A minibinder against a putative 3-demethylubiquinone-9 3-methyltransferase

The surface that this binder covered consisted of an exposed strand, the faces of two helices and the loops around them. It belonged to a putative 3-demethylubiquinone-9 3-methyltransferase of the glyoxalase superfamily, from Nocardioidaceae. Every structure and outcome here was computed, and none came from an assay.

The target sequence was: MSIVSTRIQPCLWFDDQLEEAVRFYTSIFPSSSIGHLTPLVGEFTLDGLTFRAINGGPDLRFSEAVSFAVTCADQTEVDYYWDSLVDGGEESACGLYELVTDPDRARREAATRAMLGMRRLVVRDLEAAADAASPAASS

The 64-residue binder started as: GEELEIEEGGITVRARRSRNERLPLLLISTRKDGQYTLHIFRVDASEETSRRIARTIFEALKAQ

Predicted complex (target, then binder):
């Protein structure tokens, strides 16, 4: 098991949305966790990168000059993040991530196709489509 | 939704603003030479700003 530790941590400032944001992002990114949270400050991890968070009120100016770049393996992974971040979280965004990034290409493509045809994410339906496209792994 | 796409010379750049009013985001995805990147901006960007950023990223990729 590898542990990533960094001494430089992005600190995200919010008006009053700290907890909502932390729960939203950690529901979408794999290998994520929520650390200490208070009404004013928090800590969370996305894909091994630790963030700090602060509710600093409405007076701070947000900048278009800073972004977070996510390297994706293929268009399927891009589409997962894109759809999850555009529409907000559904029942289990993490469950959707597992399906659309499954190492089995047939399962990935089937899950993506089902998602595009539904217009809304339903994790249970997407898993069924992926299972139908791939050999079962049962014993 | 309001989605912009620039596709030219084997480079694709897409831009979309999130629907989440509480956590507004501008998303820019890029594809060039088999490399895929998603840029996430924490900003409530106007349509004009979104278009400008997407075109800037496209031109930067083209110049590489």
């Amino acid at each position: 098991m590898s542990i990533v530790s960094t001494r430089i941590q992005p600190c995200l400032w919010f008006d009053d949305q700290l907890e909502e944001a932390v729960r939203f992002y950690t529901s979408i990114f794999p290998s994520s966790s929520i650390g200490h949270l208070t009404p004013l400050v928090g800590e969370f991890t996305l894909d091994g990168l630790t963030f700090r968070a602060i509710n600093g009120g409405p007076d701070l100016r947000f900048s278009e000059a800073v972004s977070f770049a996510v390297t994706c393996a293929d268009q399927t992974e891009v589409d997962y993040y894109w759809d999850s971040l555009v529409d907000g979280g559904e029942e289990s965004a993490c469950g959707l991530y597992e399906l659309v990034t499954d190492p089995d290409r047939a399962r990935r493509e089937a899950a993506t196709r089902a998602m595009l045809g539904m217009r809304r994410l339903v994790v249970r339906d997407l898993e069924a489509a992926a299972d139908a496209a791939s050999p079962a792994a049962s014993s | 939704g309001e989605e912009l796409e620039i596709e030219e010379g084997g480079i694709t750049v897409r831009a979309r603003r999130s629907r989440n009013e509480r956590l507004p985001l501008l998303l820019i995805s890029t594809r060039k030479d088999g490399q895929y990147t998603l840029h996430i901006f924490r900003v409530d960007a106007s349509e004009e700003t979104s278009r400008r950023i997407a075109r800037t990223i496209f031109e930067a990729l083209k110049a590489q």

In the starting model, the binder's fourth strand paired with target Phe68, Val70 and Cys72 through backbone hydrogen bonds. Its sheet covered target Trp82, Leu85 and Val86 on one helix, and a loop reached Glu20, Ala21 and Phe24 on the other. Each candidate was made from the incumbent, the best design so far, and compared with it. All replacements were in the binder.

We began with p.Ile28Val, in the third strand, and the predicted effect was neutral. Both side chains only grazed target Trp82, so the missing methyl group apparently mattered little. The starting design stayed.

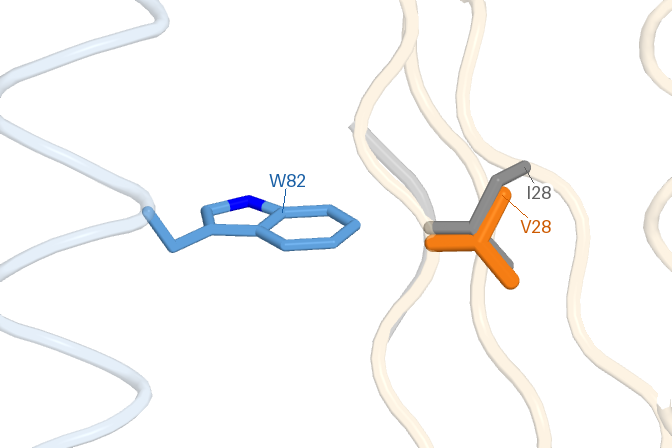
The p.Ile28Val replacement near target Trp82, with the old side chain gray, the new one orange and target residues blue. Each close-up shows one of several predicted models, with close polar atoms joined by dashes; the description keeps to bonds found in a majority of the models.

Next came p.Ile40Gly and p.Phe41Tyr, in the fourth strand, and this candidate ranked lower. Glycine kept the backbone hydrogen bond to target Phe68 but lost isoleucine's contact with Leu85. Tyrosine added target Val66 to the contacts with Glu64 and Ser67. Stripping a hydrophobic side chain from a pairing strand was the likelier cost, though the changes were not separated.

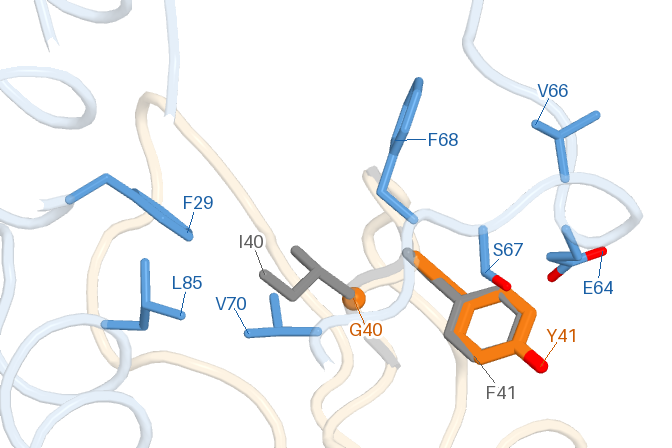
The p.Ile40Gly and p.Phe41Tyr replacements, with target Glu64, Val66, Ser67, Phe68 and Leu85.

Combining p.Leu23Ala, in a loop, with p.Tyr36Arg, in the fourth strand, was expected to reduce affinity sharply. Leucine had nestled among target Phe14, Gln17, Glu20, Ala21 and Phe24, and alanine held none of them. Arginine kept the strand pairing and hydrogen-bonded to target Gln75, but no longer lay against Cys72. Either loss of packing could have contributed.

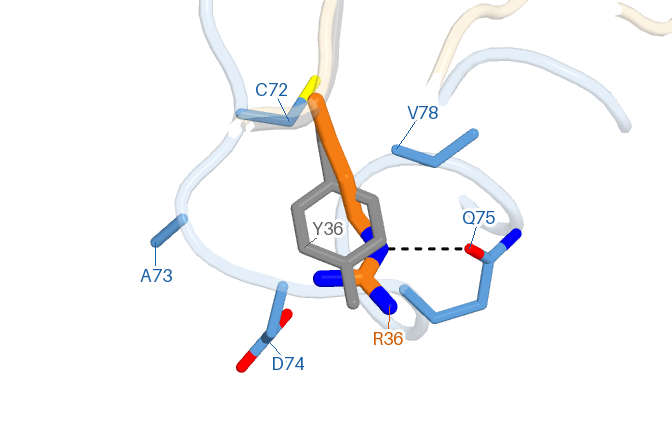
The p.Tyr36Arg replacement, with target Cys72, Asp74, Gln75 and Val78.

With p.Arg16Thr in the second strand and p.Val43Tyr in the loop after the fourth, the predicted effect was negative. Threonine still touched target Trp82 but fell short of Val86. Where valine had met only target Glu64, tyrosine hydrogen-bonded to it and reached Phe62 and Ser63. These additions evidently did not offset the pair's costs.

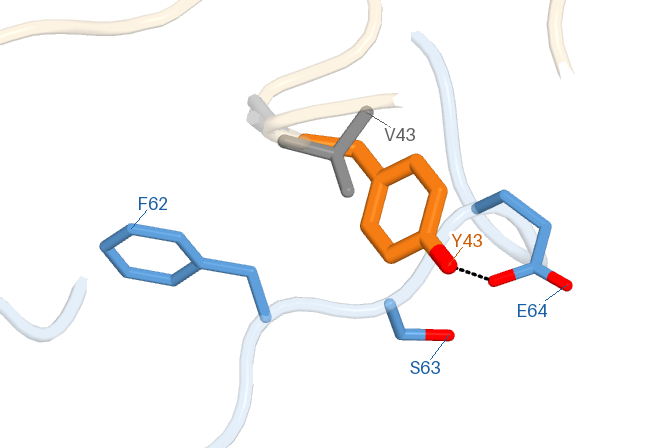
The p.Val43Tyr replacement, with target Phe62, Ser63 and Glu64.

A candidate carrying p.Ile28Val, p.His39Ile and p.Thr56Ser ranked higher and became the incumbent. Position 28 still skimmed target Trp82, position 39 in the fourth strand only brushed Ser67, Phe68 and Ala69, and position 56 in the binder's helix made no lasting contact. The contacts did not explain the gain. Since valine alone had been neutral, the other replacements or the combination presumably mattered.

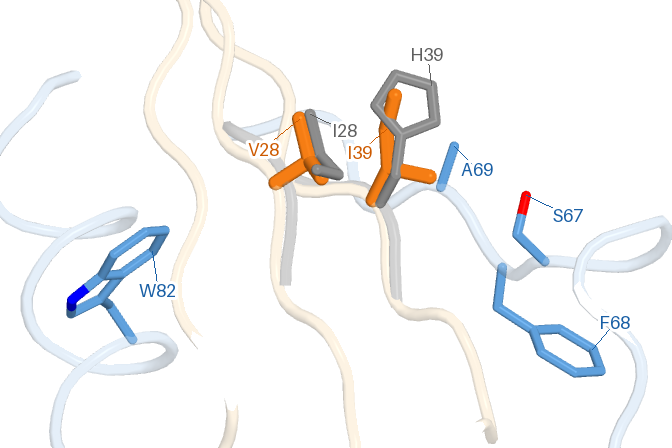
The p.Ile28Val and p.His39Ile replacements, with target Ser67, Phe68, Ala69 and Trp82.

The loop replacements p.Arg19Val and p.Leu23Arg were together expected to reduce affinity. Valine preserved the backbone hydrogen bond to target Val86 and touched Asp87. Arginine at 23 formed a salt bridge with target Glu20 and stayed against Ala21 and Phe24, but let go of Gln17. A charged group may have been a poor substitute for leucine in this partly nonpolar patch.

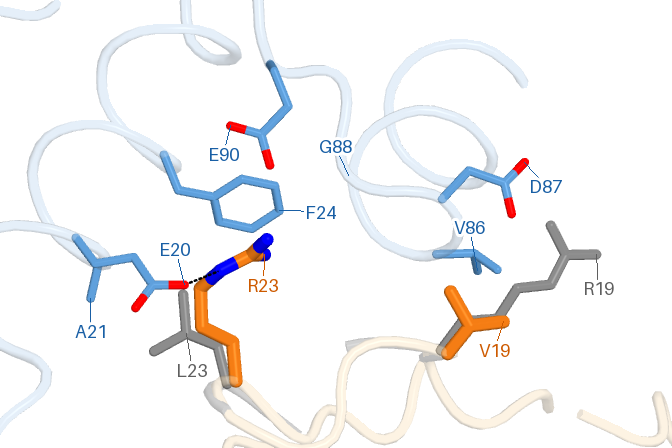
The p.Arg19Val and p.Leu23Arg replacements, with target Glu20, Ala21, Phe24, Val86 and Asp87.

After p.Ile39Tyr, the ranking was essentially unchanged, and the incumbent stayed. The ring rested on target Ala69, which isoleucine had only brushed. This position at the margin seemed to accept bulk without rewarding it.

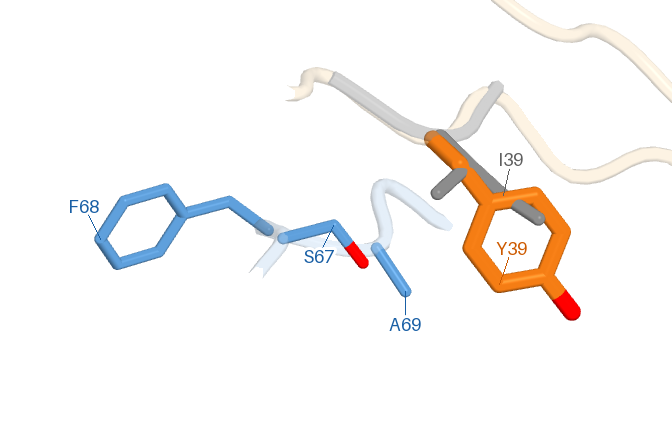
The p.Ile39Tyr replacement, with target Ser67, Phe68 and Ala69.

On its own, p.Val43Thr was expected to enhance affinity, and it was carried forward. Valine had by then been touching target Phe62, Ser63 and Glu64. Threonine, similar in shape but bearing a hydroxyl, hydrogen-bonded to Glu64, while binder Pro24 gained contact with target Phe62. A small polar residue plausibly suited this polar loop. Tyrosine had also bonded to Glu64 in a lower-ranked pair, so that bond alone was no guarantee.

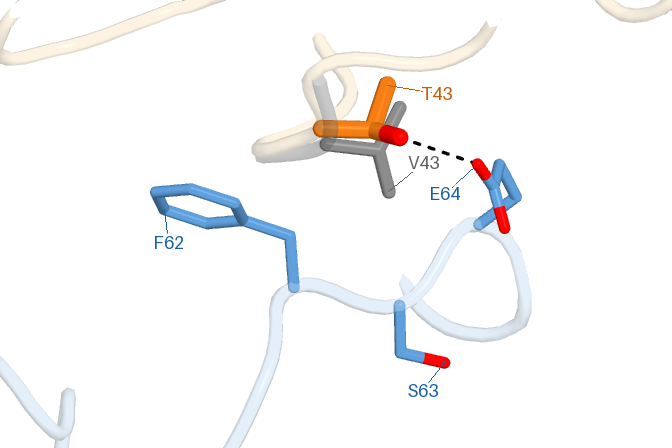
The p.Val43Thr replacement, with target Phe62, Ser63 and Glu64.

Then came p.Ile39His, restoring the original residue, with p.Arg42Pro just beyond the fourth strand. The predicted effect was positive, and both passed into the incumbent. Histidine stayed marginal. Arginine had touched target Leu12 and Phe14 and hydrogen-bonded to the backbones of Trp13 and Ser63, whereas proline settled against Phe62 and Phe68. Binder Thr43 traded its bond with target Glu64 for one to the Phe62 backbone. A rigid, nonpolar ring beside aromatic residues was an attractive explanation, although proline was not tested alone.

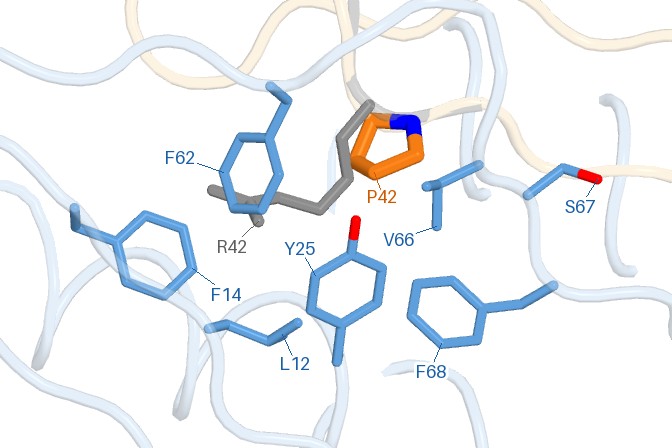
The p.Arg42Pro replacement, with target Leu12, Phe14, Phe62 and Phe68.

For p.Tyr36Phe, little change in affinity was predicted, and tyrosine was retained. Phenylalanine kept the backbone bond to target Cys72 and the same contacts with Cys72, Asp74, Gln75 and Val78. The hydroxyl therefore looked dispensable.

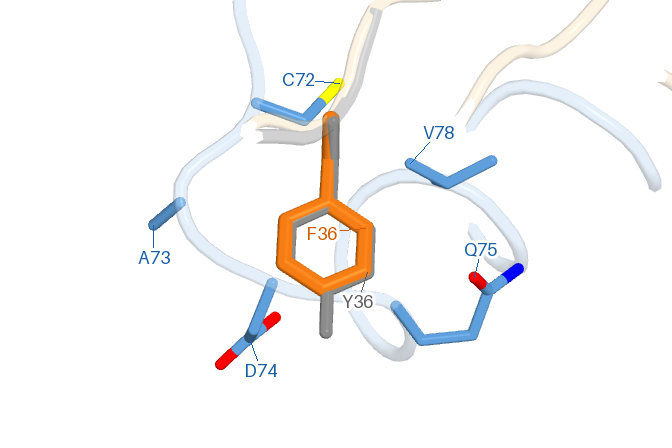
The p.Tyr36Phe replacement, with target Cys72, Asp74, Gln75 and Val78.

Together, p.Ala15Leu, p.Leu25Tyr and p.Ser29Phe ranked far lower. Position 15, in the second strand, remained peripheral. Tyrosine in the loop kept target Phe24 and Leu85 and added a hydrogen bond to the Leu85 backbone, while phenylalanine in the third strand reached Val78 as well as Trp82. However, binder Arg14 lost its salt bridge to target Asp79, and binder Arg19 lost its bonds to Val86 and Asp87. The extra bulk may have pushed the binder off its seat on the helix.

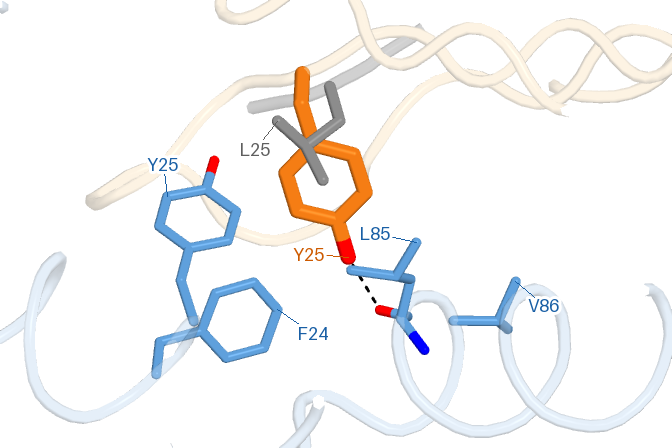
The p.Leu25Tyr replacement, with target Phe24, Tyr25, Leu85 and Val86.

The predicted effect of p.Leu38Gly, in the fourth strand, with p.Thr49Asn, in the helix, was strongly negative. Glycine still paired with target Val70 but gave up leucine's contacts with Tyr81 and Trp82. Asparagine stayed beside target Glu64 and gained a hydrogen bond to it. Uncovering the aromatic rings and loosening the strand probably outweighed that bond.

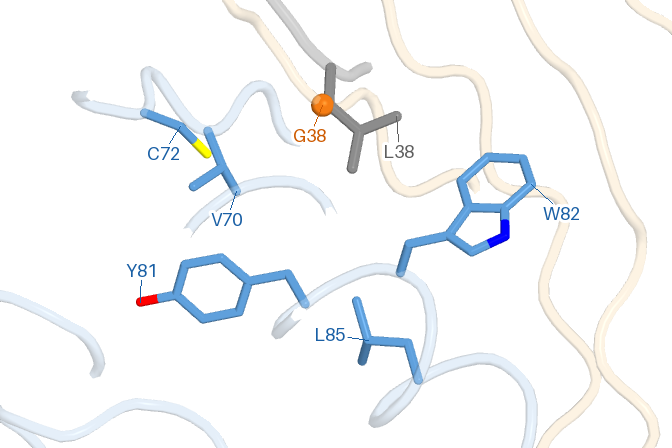
The p.Leu38Gly replacement, with target Val70, Tyr81 and Trp82.

A candidate with p.Glu3Leu, p.Leu23Lys and p.Ile53Phe was expected to reduce affinity greatly. Near the binder's amino terminus, leucine lost glutamate's contact with target Trp82. In the helix, phenylalanine met target Glu64 as isoleucine had. Lysine formed a salt bridge with target Glu20 but abandoned Phe14 and Gln17, again suggesting that charge could not replace leucine's fit.

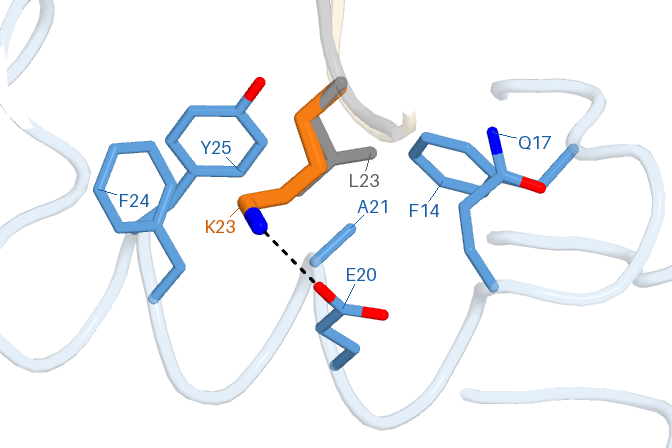
The p.Leu23Lys replacement, with target Phe14, Gln17, Glu20, Ala21 and Phe24.

Across the sheet, p.Arg14Thr, p.Leu27Met and p.Phe41Ile gave a candidate that ranked much lower. Threonine in the second strand touched target Trp82 but could not form arginine's salt bridge with Asp79. Methionine in the third added target Val86 to Trp82 and Leu85, and isoleucine added Glu64 to Ser67. The broken salt bridge was the most visible suspect, but was not isolated.

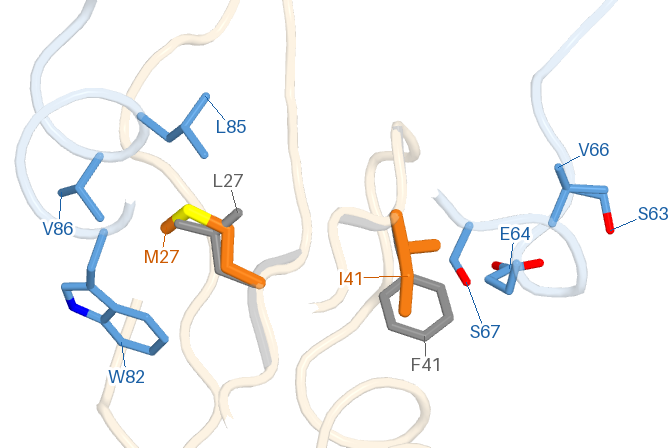
The p.Leu27Met and p.Phe41Ile replacements, with target Glu64, Ser67, Trp82, Leu85 and Val86.

For p.Arg19Gln, p.Tyr36Lys and p.Leu38Phe, the predicted effect was heavily negative. Glutamine kept the backbone bond to target Val86 but lost the packing there and the salt bridge to Asp87. Lysine, like arginine before it, lost the ring's packing against target Cys72. Phenylalanine added target Leu85 to Tyr81 and Trp82, yet binder Arg14 parted from target Asp79. Lost charge pairing and altered packing could both have played a part.

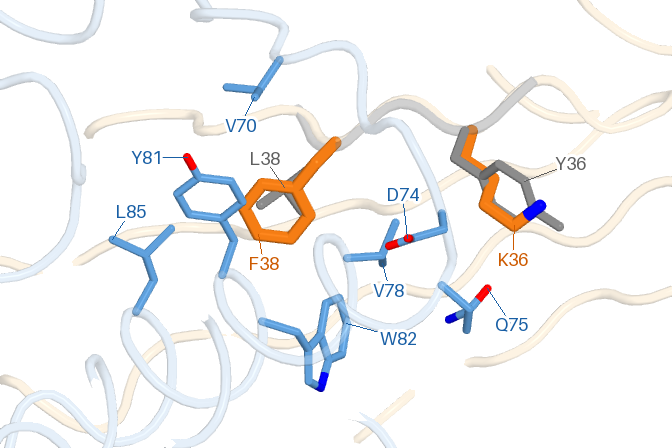
The p.Tyr36Lys and p.Leu38Phe replacements, with target Gln75, Val78, Tyr81, Trp82 and Leu85.

Introducing p.Arg14Tyr, p.Arg31Met and p.Phe41Pro was expected to reduce affinity substantially. Tyrosine lost the salt bridge to target Asp79 and scarcely reached Trp82. Methionine, in the third strand, dropped a faint contact with target Gln75. Proline still touched target Ser67, but with no backbone amide hydrogen it may have disturbed the binder's sheet, and neighbouring Thr43 lost its packing against target Phe62 and Ser63.

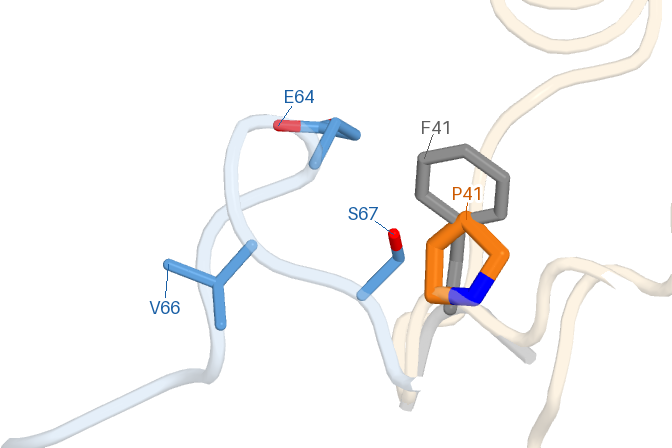
The p.Phe41Pro replacement, with target Glu64, Val66 and Ser67.

The third-strand pair p.Leu27Asn and p.Arg31Asn ranked far lower. Asparagine at 27 touched target Trp82 and Val86 but lost Leu85, and position 31 slipped away from Gln75. Binder Leu23 and Leu25 also lost target Phe14 and Phe24, respectively. A polar amide was probably ill suited to this hydrophobic helix face.

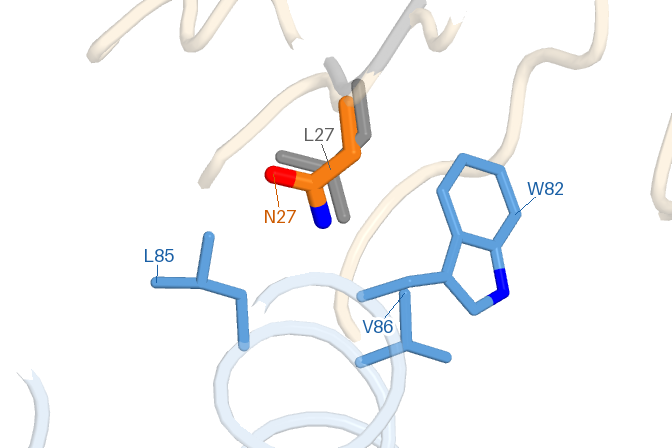
The p.Leu27Asn replacement, with target Trp82, Leu85 and Val86.

With p.Arg16Gln, p.Arg22Thr and p.Ile40Val, the predicted effect was negative. Glutamine kept target Trp82 and Val86 and added a hydrogen bond to Trp82. Threonine in the loop lost arginine's salt bridges to target Asp16 and Glu20 and its hydrogen bond with Gln17. Valine, like glycine earlier, paired with target Phe68 but missed Leu85. Either set of losses could have explained the drop.

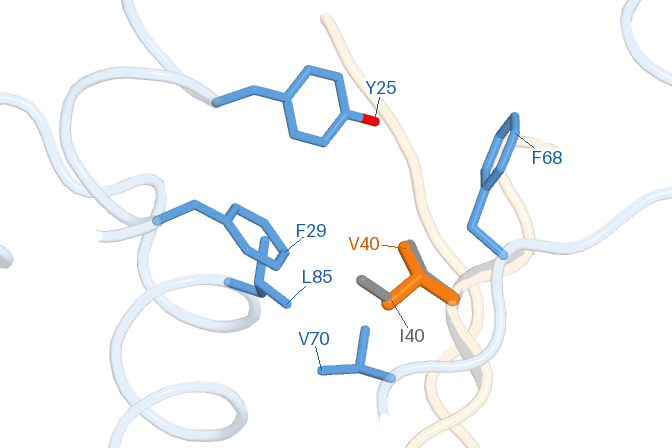
The p.Ile40Val replacement, with target Phe68, Val70 and Leu85.

The best design overall carried p.Ile28Val, p.Arg42Pro, p.Val43Thr and p.Thr56Ser. It ranked far higher than the start, and its interface was predicted with confidence.

Its sequence was: GEELEIEEGGITVRARRSRNERLPLLLVSTRKDGQYTLHIFPTDASEETSRRIARSIFEALKAQ

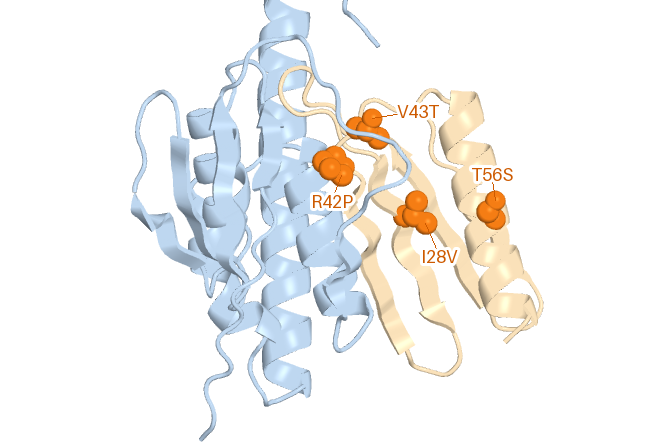
The whole final complex, with the target pale blue, the binder pale orange and side chains differing from the start as orange spheres.

So what did this target want? With the caution that most replacements were tested in groups, the predictions favored a strand pairing with target Phe68, Val70 and Cys72, carrying an aromatic ring at binder position 36, leucine at 38 and isoleucine at 40. They favored binder Leu25 and Leu27 against target Leu85, and binder Leu23 in the patch around target Phe14 and Phe24. Around that core, they favored arginines at binder positions 14, 19 and 22, facing target Asp79, Asp87 and the Asp16 and Glu20 pair, respectively. Beside target Phe62, they favored a compact proline at 42 and a small polar threonine at 43, while positions 28 and 39 looked tolerant.

The predictions argued against glycine or proline within the pairing strand, charge at 23 or 36, a polar residue at 27, and added bulk at 15, 25 and 29 together. New contacts repeatedly appeared in lower-ranked candidates, so the designs they favored were those that preserved the hydrophobic core and the salt bridges around it.